# Side-chain preferences of a minibinder against a halobacterial acyl dehydratase

The starting design is a 92-residue helical minibinder, modelled against the helices and loops of an acyl dehydratase from Halobacteria. All structures and binding outcomes described here are computed, not measured.

Target sequence: MNDIDSVSVGDRLTLEKEPSRPQLFRFSAMAWNPHRIHYDPEYAKDVEGHPDVLVQAHFHGASIQQLLLNWLPADGRLAELEWSNVGRAVPDEKLTANAEITAIDEEHGRIEFEVWTESDEGRCADGTAVVVPHE

Starting design: SLHQELLQNALNETPPTAKLVPGFAAIMLFIVKHYAEDKGLKTLEDALKELAKIDMVREFARYLIKADPKFIDGSSEPAKALKKFKEIMDAQ

Predicted complex (target, then binder):
Amino acid sequence: MNDIDSVSVGDRLTLEKEPSRPQLFRFSAMAWNPHRIHYDPEYAKDVEGHPDVLVQAHFHGASIQQLLLNWLPADGRLAELEWSNVGRAVPDEKLTANAEITAIDEEHGRIEFEVWTESDEGRCADGTAVVVPHE
Amino acid sequence: SLHQELLQNALNETPPTAKLVPGFAAIMLFIVKHYAEDKGLKTLEDALKELAKIDMVREFARYLIKADPKFIDGSSEPAKALKKFKEIMDAQ
């Protein structure tokens, strides 16, 4: 259980992922994203010129959301989340979701985060989030 | 909700439970139909035959069949499509 009086600016949360190929197809199904670049390696490589099938843009946001919701107490909520994709990610490689506290608003019970996903090649998604831990 | 359970299952890469199989199968059928249109294929069976060549689609189907082996005996369109896909995979 985490609350506003137990955290400091600069505190960092992480969630490691290593998305598998069947997981990405399952996620396409779940997200109603039928694009062949996420499940058809020959199409992704030969038609679109990617190094492999790609991790879906929404997988990055969903992983950041999962990180924050797992960290929040049961009555906490994710008030705001924005991200944009800035790099590609492929399956079977480490992909880490990160959230770092940038501001704490004790008066209104809000914690602000910089959020991102990254692989060994660099950042894949960047964004910001605001949570309300409770009270 | 069932949608939230499907999301968590996909995000956590946990084995699907039997409860989730109808939802995943319906969404798989949506993807199969889109594939058929994108490739200009005339029948669902032709799309299933091509998709059976893609390892991750085969592994996903095997997860669903393992989670609820009786689902493919049902009469729904997703159940029939998954049954046909299993027959194609088994014939390889």

Helix 1 of the binder rests H3 and L6 on target M30, sets A10 against target R26 and F27, and places L11 among target F59, A62 and Q66. Helix 2 runs along the target from F25 to Y39, with binder I31 in the middle of this largely hydrophobic stretch. Binder L51 and I54 also meet target Y39, while helix 4 covers target R21, P22, F25 and R26. Each candidate is a mutation of the binder, made on the best design so far and compared with it.

## 1. N9L

If N9L is introduced, the predicted verdict for binding is no real change. Binder N9, in helix 1, hydrogen-bonds to target R26, whereas leucine finds no lasting partner. R26 also loses its backbone hydrogen bond with binder T14 but gains packing from binder Y63, which may offset the losses. The mutation is not kept.

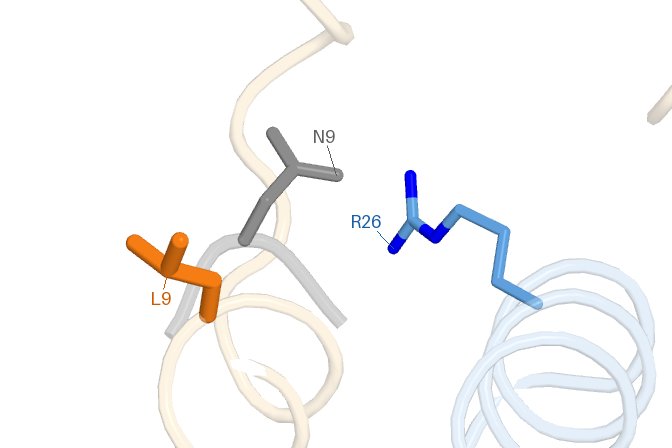
N9L beside target R26, with the old side chain in gray, the new one in orange and the target in blue. In every panel, a dashed line is a polar contact in that particular model; the text counts only contacts that most of the models share.

## 2. F60Y

Carrying F60Y, the binder is predicted to bind like the best design so far. Either ring at this helix 4 position lies against target F25 and R26, so the added hydroxyl appears to be accommodated without contributing. F60 stays.

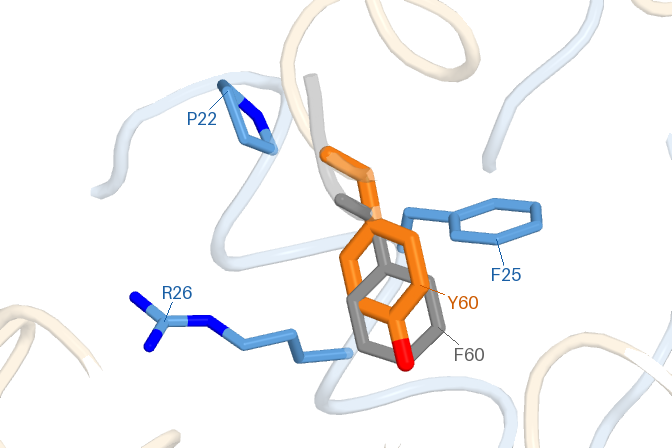
F60Y with target P22, F25 and R26.

## 3. Y35M

Y35M has little effect on predicted binding. The helix 2 tyrosine rests against target R36 and Y39, which methionine only grazes. Elsewhere, binder M56 gains contact with target P41, possibly making up for the looser fit. The design keeps Y35.

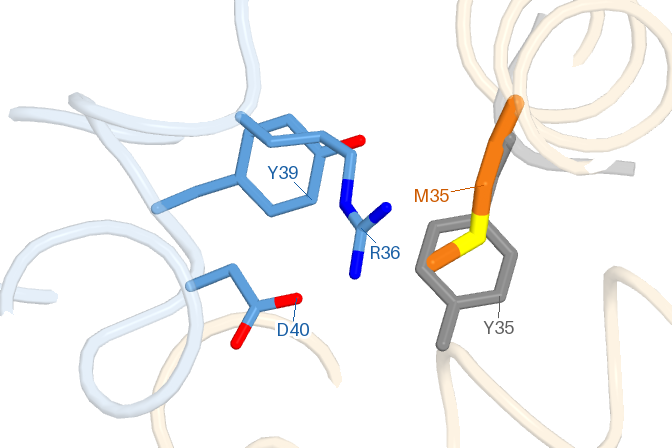
Y35M with target R36, Y39 and D40.

## 4. H34A

Modelling suggests that, with H34A, the binder retains its affinity for the target. Alanine at this helix 2 position still touches target P34, as histidine does, which implies that the contact needs little of the imidazole ring. The mutation is not carried forward.

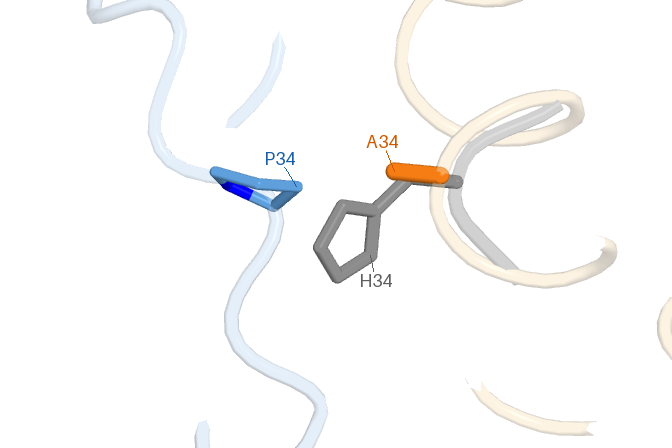
H34A beside target P34.

## 5. G40K

Predicted binding by the G40K variant resembles that of the best design so far. The position lies in a binder loop, where neither glycine nor lysine engages the target consistently, so the new charge seems to have nothing to act on. G40 is retained.

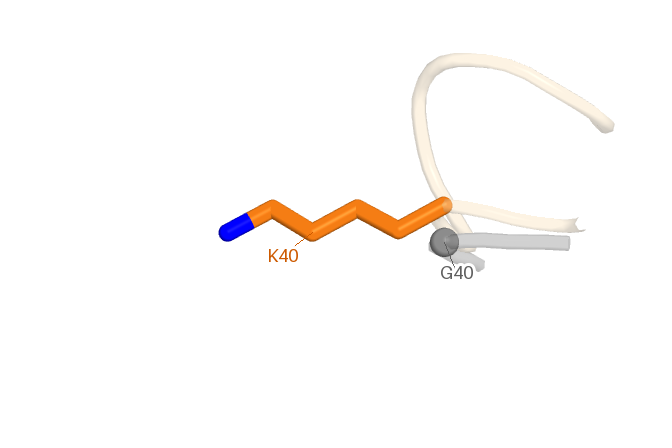
G40K, with no target residue near enough to be drawn.

## 6. F30L

On this prediction, F30L would make binding weaker. Binder F30, in helix 2, lies against W32 and P34 in a target loop. The leucine variant cannot be placed reliably on the target, so its contacts are unknown. A flat aromatic ring plausibly covers tryptophan and proline better than a smaller, branched side chain does. F30 stays.

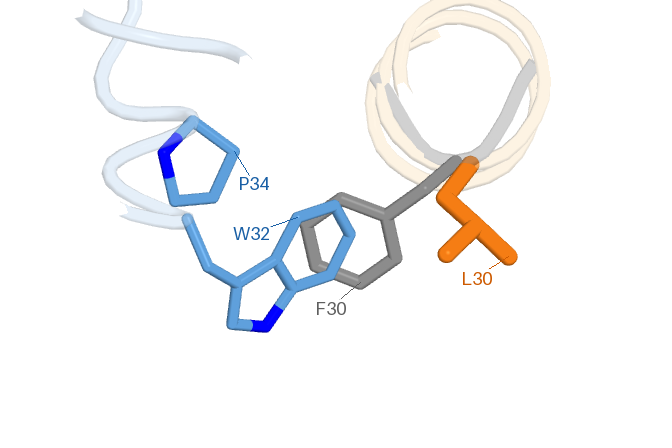
F30L with target W32 and P34.

## 7. H34Y

If H34Y is introduced, binding is expected to stay about the same. Tyrosine takes over the histidine's contact with target P34 and adds no other. A larger ring thus seems to offer no more than alanine does, and H34 remains.

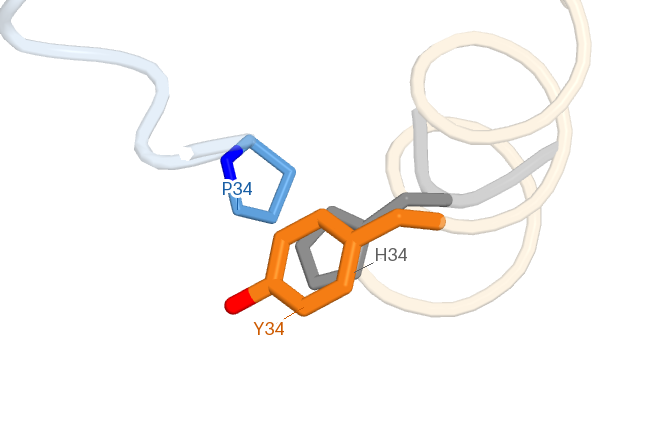
H34Y beside target P34.

## 8. E59F

Carrying E59F, the binder is predicted to bind worse than the best design so far. The helix 4 glutamate leans on target P22, but the phenylalanine variant yields no trustworthy arrangement of the complex. One possibility is that this site suits a flexible side chain with a solvated tip better than a rigid hydrophobic ring. The mutation is dropped.

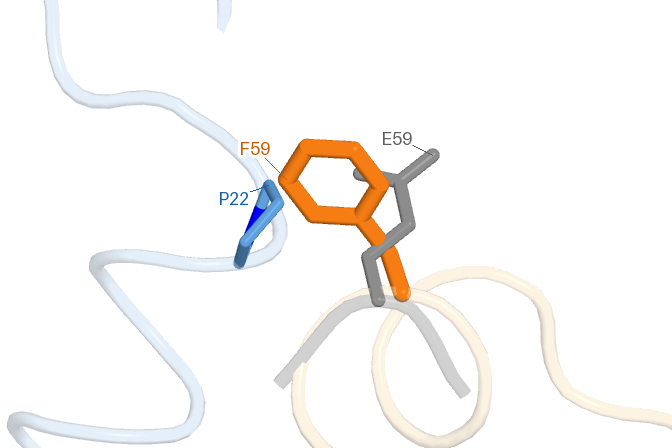
E59F beside target P22.

## 9. K39E

K39E has no appreciable effect on computed binding. Binder K39, in helix 2, holds a positive charge near target R36, while glutamate packs against that arginine and forms a salt bridge with it. The contacts look more favorable and do not explain the flat result, although exposed salt bridges often gain little over interactions with water. K39 is kept.

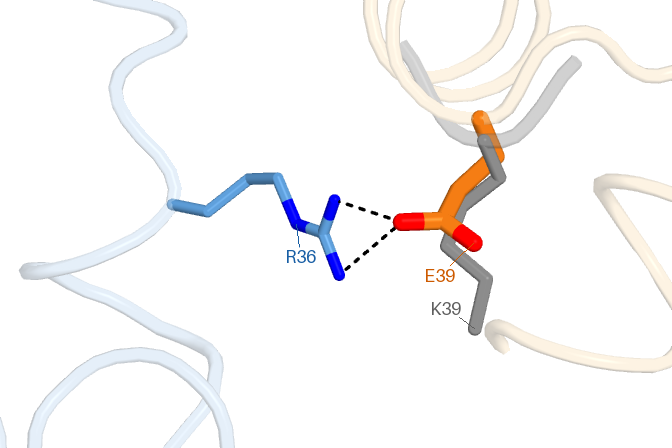
K39E beside target R36.

## 10. D38F

Modelling suggests that, with D38F, the binder loses affinity for the target. Binder D38, in helix 2, forms a salt bridge with target R36 that phenylalanine cannot make. No dependable binding geometry emerges for the variant, but a likely cost is the loss of the negative charge near both target R36 and binder K39. D38 stays.

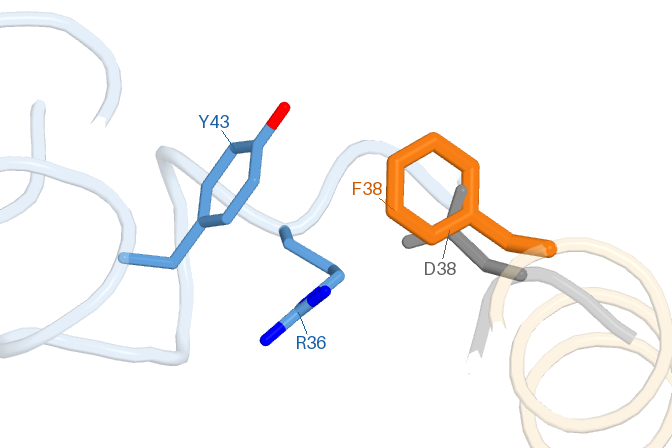
D38F with target R36 and Y43.

## 11. H34M

Predicted binding by the H34M variant is much like that of the best design so far. Methionine meets target P34 just as histidine, alanine and tyrosine do, suggesting that this contact is indifferent to side-chain size and aromaticity. The starting design is still the best design so far.

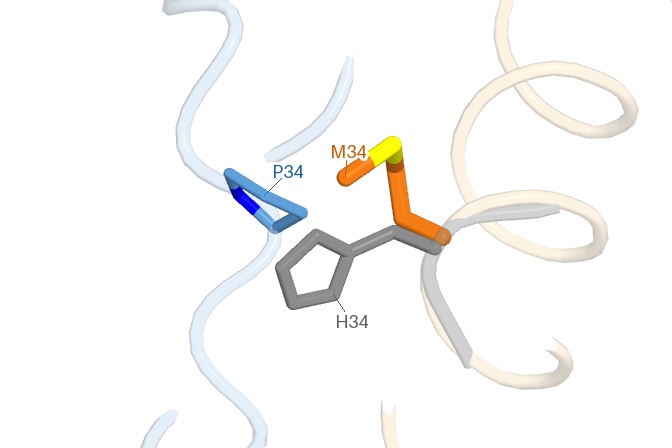
H34M beside target P34.

## 12. E13G

On this prediction, E13G would make binding much stronger. Binder E13, in the loop after helix 1, hydrogen-bonds to target S20 and lies against target Q23. Glycine gives up these contacts and makes a backbone hydrogen bond to target R26. Binder Q8 also gains a hydrogen bond to target Q66, while binder M56 loses its packing on target F25.

Glycine can adopt backbone angles that are costly for other residues, so it may let the loop and the end of helix 1 settle more favorably on the target. E13G is carried forward.

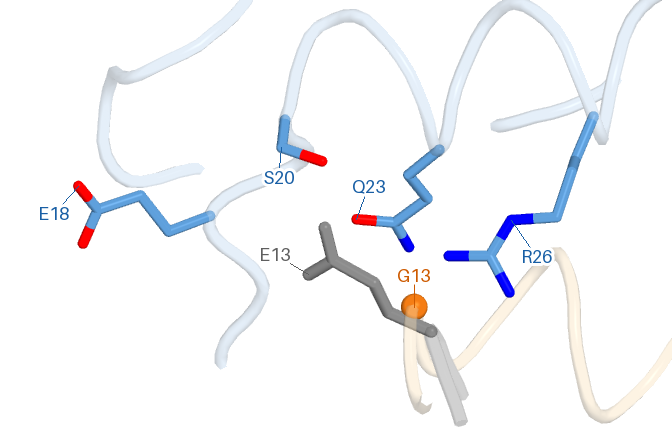
E13G with target E18, S20, Q23 and R26.

## 13. N12S

If N12S is added to the E13G design, the predicted verdict for binding is impairment. Binder N12, at the end of helix 1, hydrogen-bonds to target Q66, whereas serine merely brushes target Q23. The bond from binder Q8 to Q66 disappears as well. Serine is probably too short to replace the amide in this polar network, and N12 is retained.

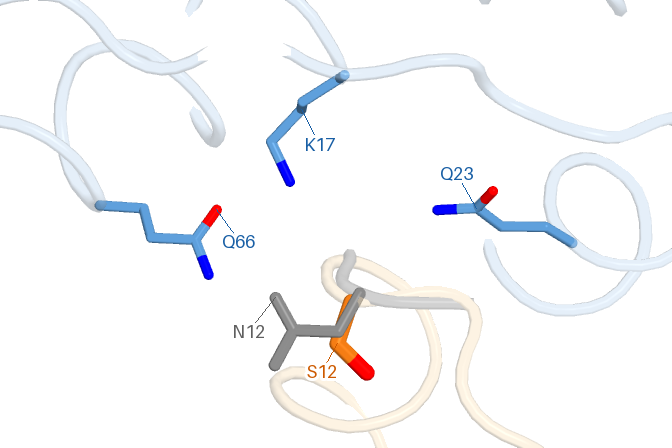
N12S with target K17, Q23 and Q66.

## 14. L51Y

Carrying L51Y, the binder is predicted to bind far worse than the best design so far. The helix 3 leucine rests on target Y39, and tyrosine keeps that contact while adding a hydrogen bond to it. However, packing is lost between binder L11 and target F27, binder F30 and target P34, and binder I31 and target S28. The larger ring may shift the whole binder, at a cost that a local hydrogen bond cannot repay. L51 stays.

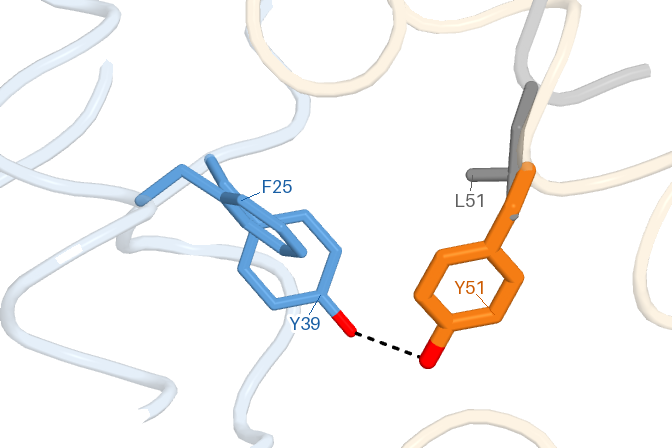
L51Y with target F25 and Y39.

## 15. A10Y

A10Y greatly weakens predicted binding. Binder A10, in helix 1, tucks against target R26 and F27 and makes a backbone hydrogen bond to target Q23. The placement of the tyrosine variant is too uncertain for contacts to be assigned. A space that fits a methyl group probably cannot take a phenol ring without pushing the helix away. The mutation is discarded.

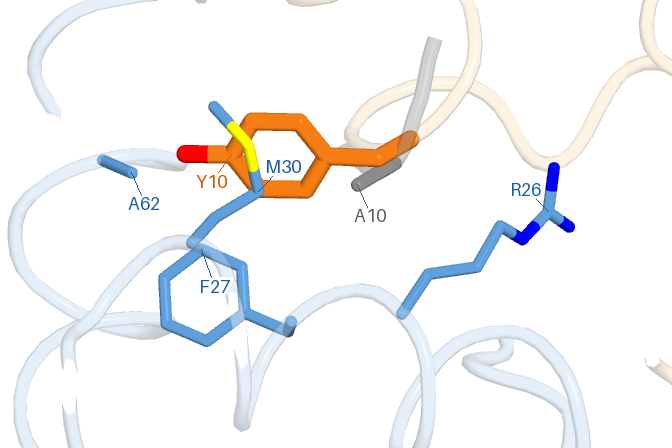
A10Y with target R26, F27, M30 and A62.

## 16. Y63Q

Modelling suggests that, with Y63Q, the binder gains affinity for the target. In the best design so far, this helix 4 tyrosine lies against target P22, while glutamine only skims P22 and R26. Binder Q8 loses its hydrogen bond to target Q66, and binder L11 its contact with target F27. These losses do not account for the gain, though a slimmer polar side chain may sit more easily beside the arginine. Y63Q is carried forward with E13G.

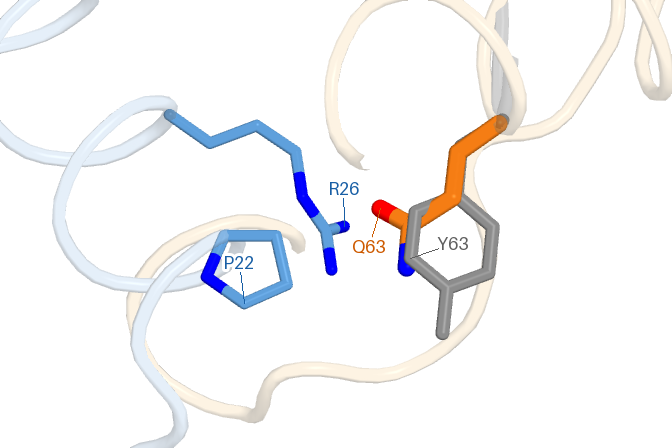
Y63Q with target P22 and R26.

## 17. F30M

Predicted binding by the F30M variant trails that of the best design so far. Binder F30 spans target W32 and P34, but methionine holds only W32. Together with the leucine result, this suggests that hydrophobicity alone is insufficient and that the breadth of the ring matters. F30 is again retained.

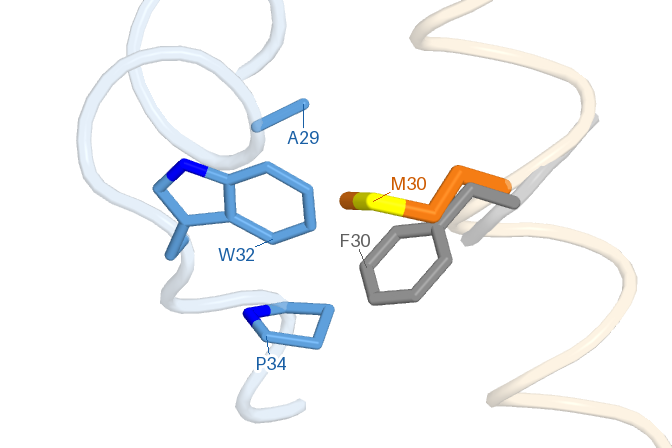
F30M with target A29, W32 and P34.

## 18. L11F

On this prediction, L11F would make binding much weaker. Binder L11, in helix 1, nestles against target F59, A62 and Q66 and makes backbone hydrogen bonds to target K17 and Q23. Phenylalanine extends the packing to target K17, F27 and S63 and keeps the bond to Q23. It loses the bond to K17, however, and neighboring binder A10 loses its own backbone bond to Q23. The extra bulk seems to displace the end of the helix from its polar partners. L11 stays.

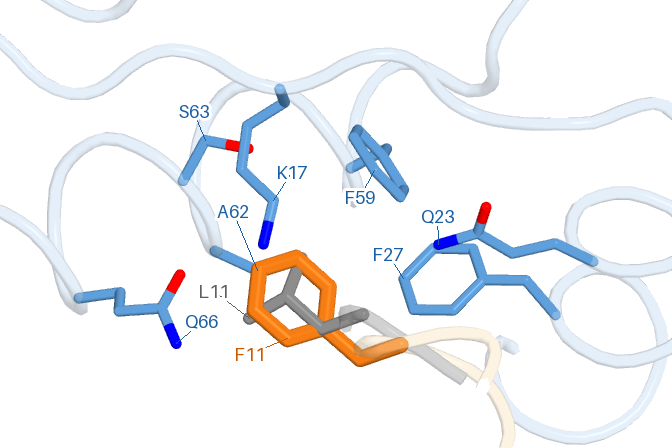
L11F with target K17, Q23, F27, F59, A62, S63 and Q66.

## 19. I27G

If I27G is introduced, the predicted verdict for binding is a large improvement. Binder I27, in helix 2, presses on target A29, M30 and W32, whereas glycine makes only glancing contact with A29 and W32. Elsewhere, binder Q8 regains its hydrogen bond to target Q66, binder N9 gains a backbone hydrogen bond to target R26, and target M30 exchanges contact with binder H3 for contact with binder F24.

Glycine usually destabilizes a helix, but here removing the branched side chain may let the surrounding surfaces fit together better. I27G is kept.

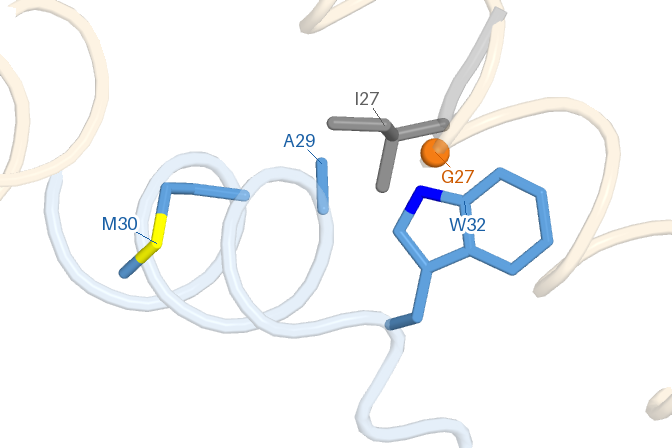
I27G with target A29, M30 and W32.

## The final design and what the target favors

The best design overall carries E13G, I27G and Y63Q and is predicted to bind far better than the start. Its interface is modelled with confidence, and in it binder Q63 hydrogen-bonds to target R26.

Final design: SLHQELLQNALNGTPPTAKLVPGFAAGMLFIVKHYAEDKGLKTLEDALKELAKIDMVREFARQLIKADPKFIDGSSEPAKALKKFKEIMDAQ

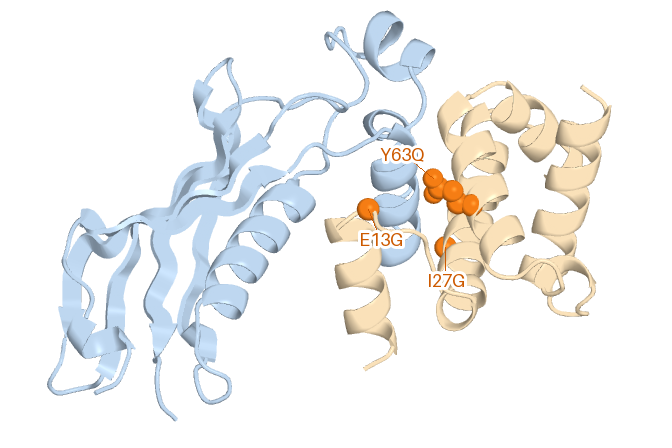
The final complex, with the target in pale blue, the binder in pale orange and the side chains that differ from the start as orange spheres.

The predictions favor a binder that brings the end of helix 1 close enough for backbone hydrogen bonds to target K17, Q23 and R26. That means a small residue at binder position 10, leucine over phenylalanine at 11, an amide that reaches target Q66 at 12, and glycine over glutamate at 13. In helix 2, they favor glycine over isoleucine at 27, an aromatic ring at 30 across target W32 and P34, and an acidic residue at 38 facing target R36. Leucine at 51 suits target Y39, and near target P22 the polar side chains at 59 and 63 fare better than the aromatic alternatives. Binder I31 and M56 supply broad hydrophobic contact around target F25 and Y39, although neither is varied here.

Binder positions 9, 34, 35, 39, 40 and 60 tolerate the mutations tried on the starting design, with no predicted gain. The predictions argue against replacing the ring at 30 with an aliphatic chain, shortening the side chain at 12, or placing aromatic bulk at 10, 11, 38, 51 or 59, even where that bulk adds local contacts.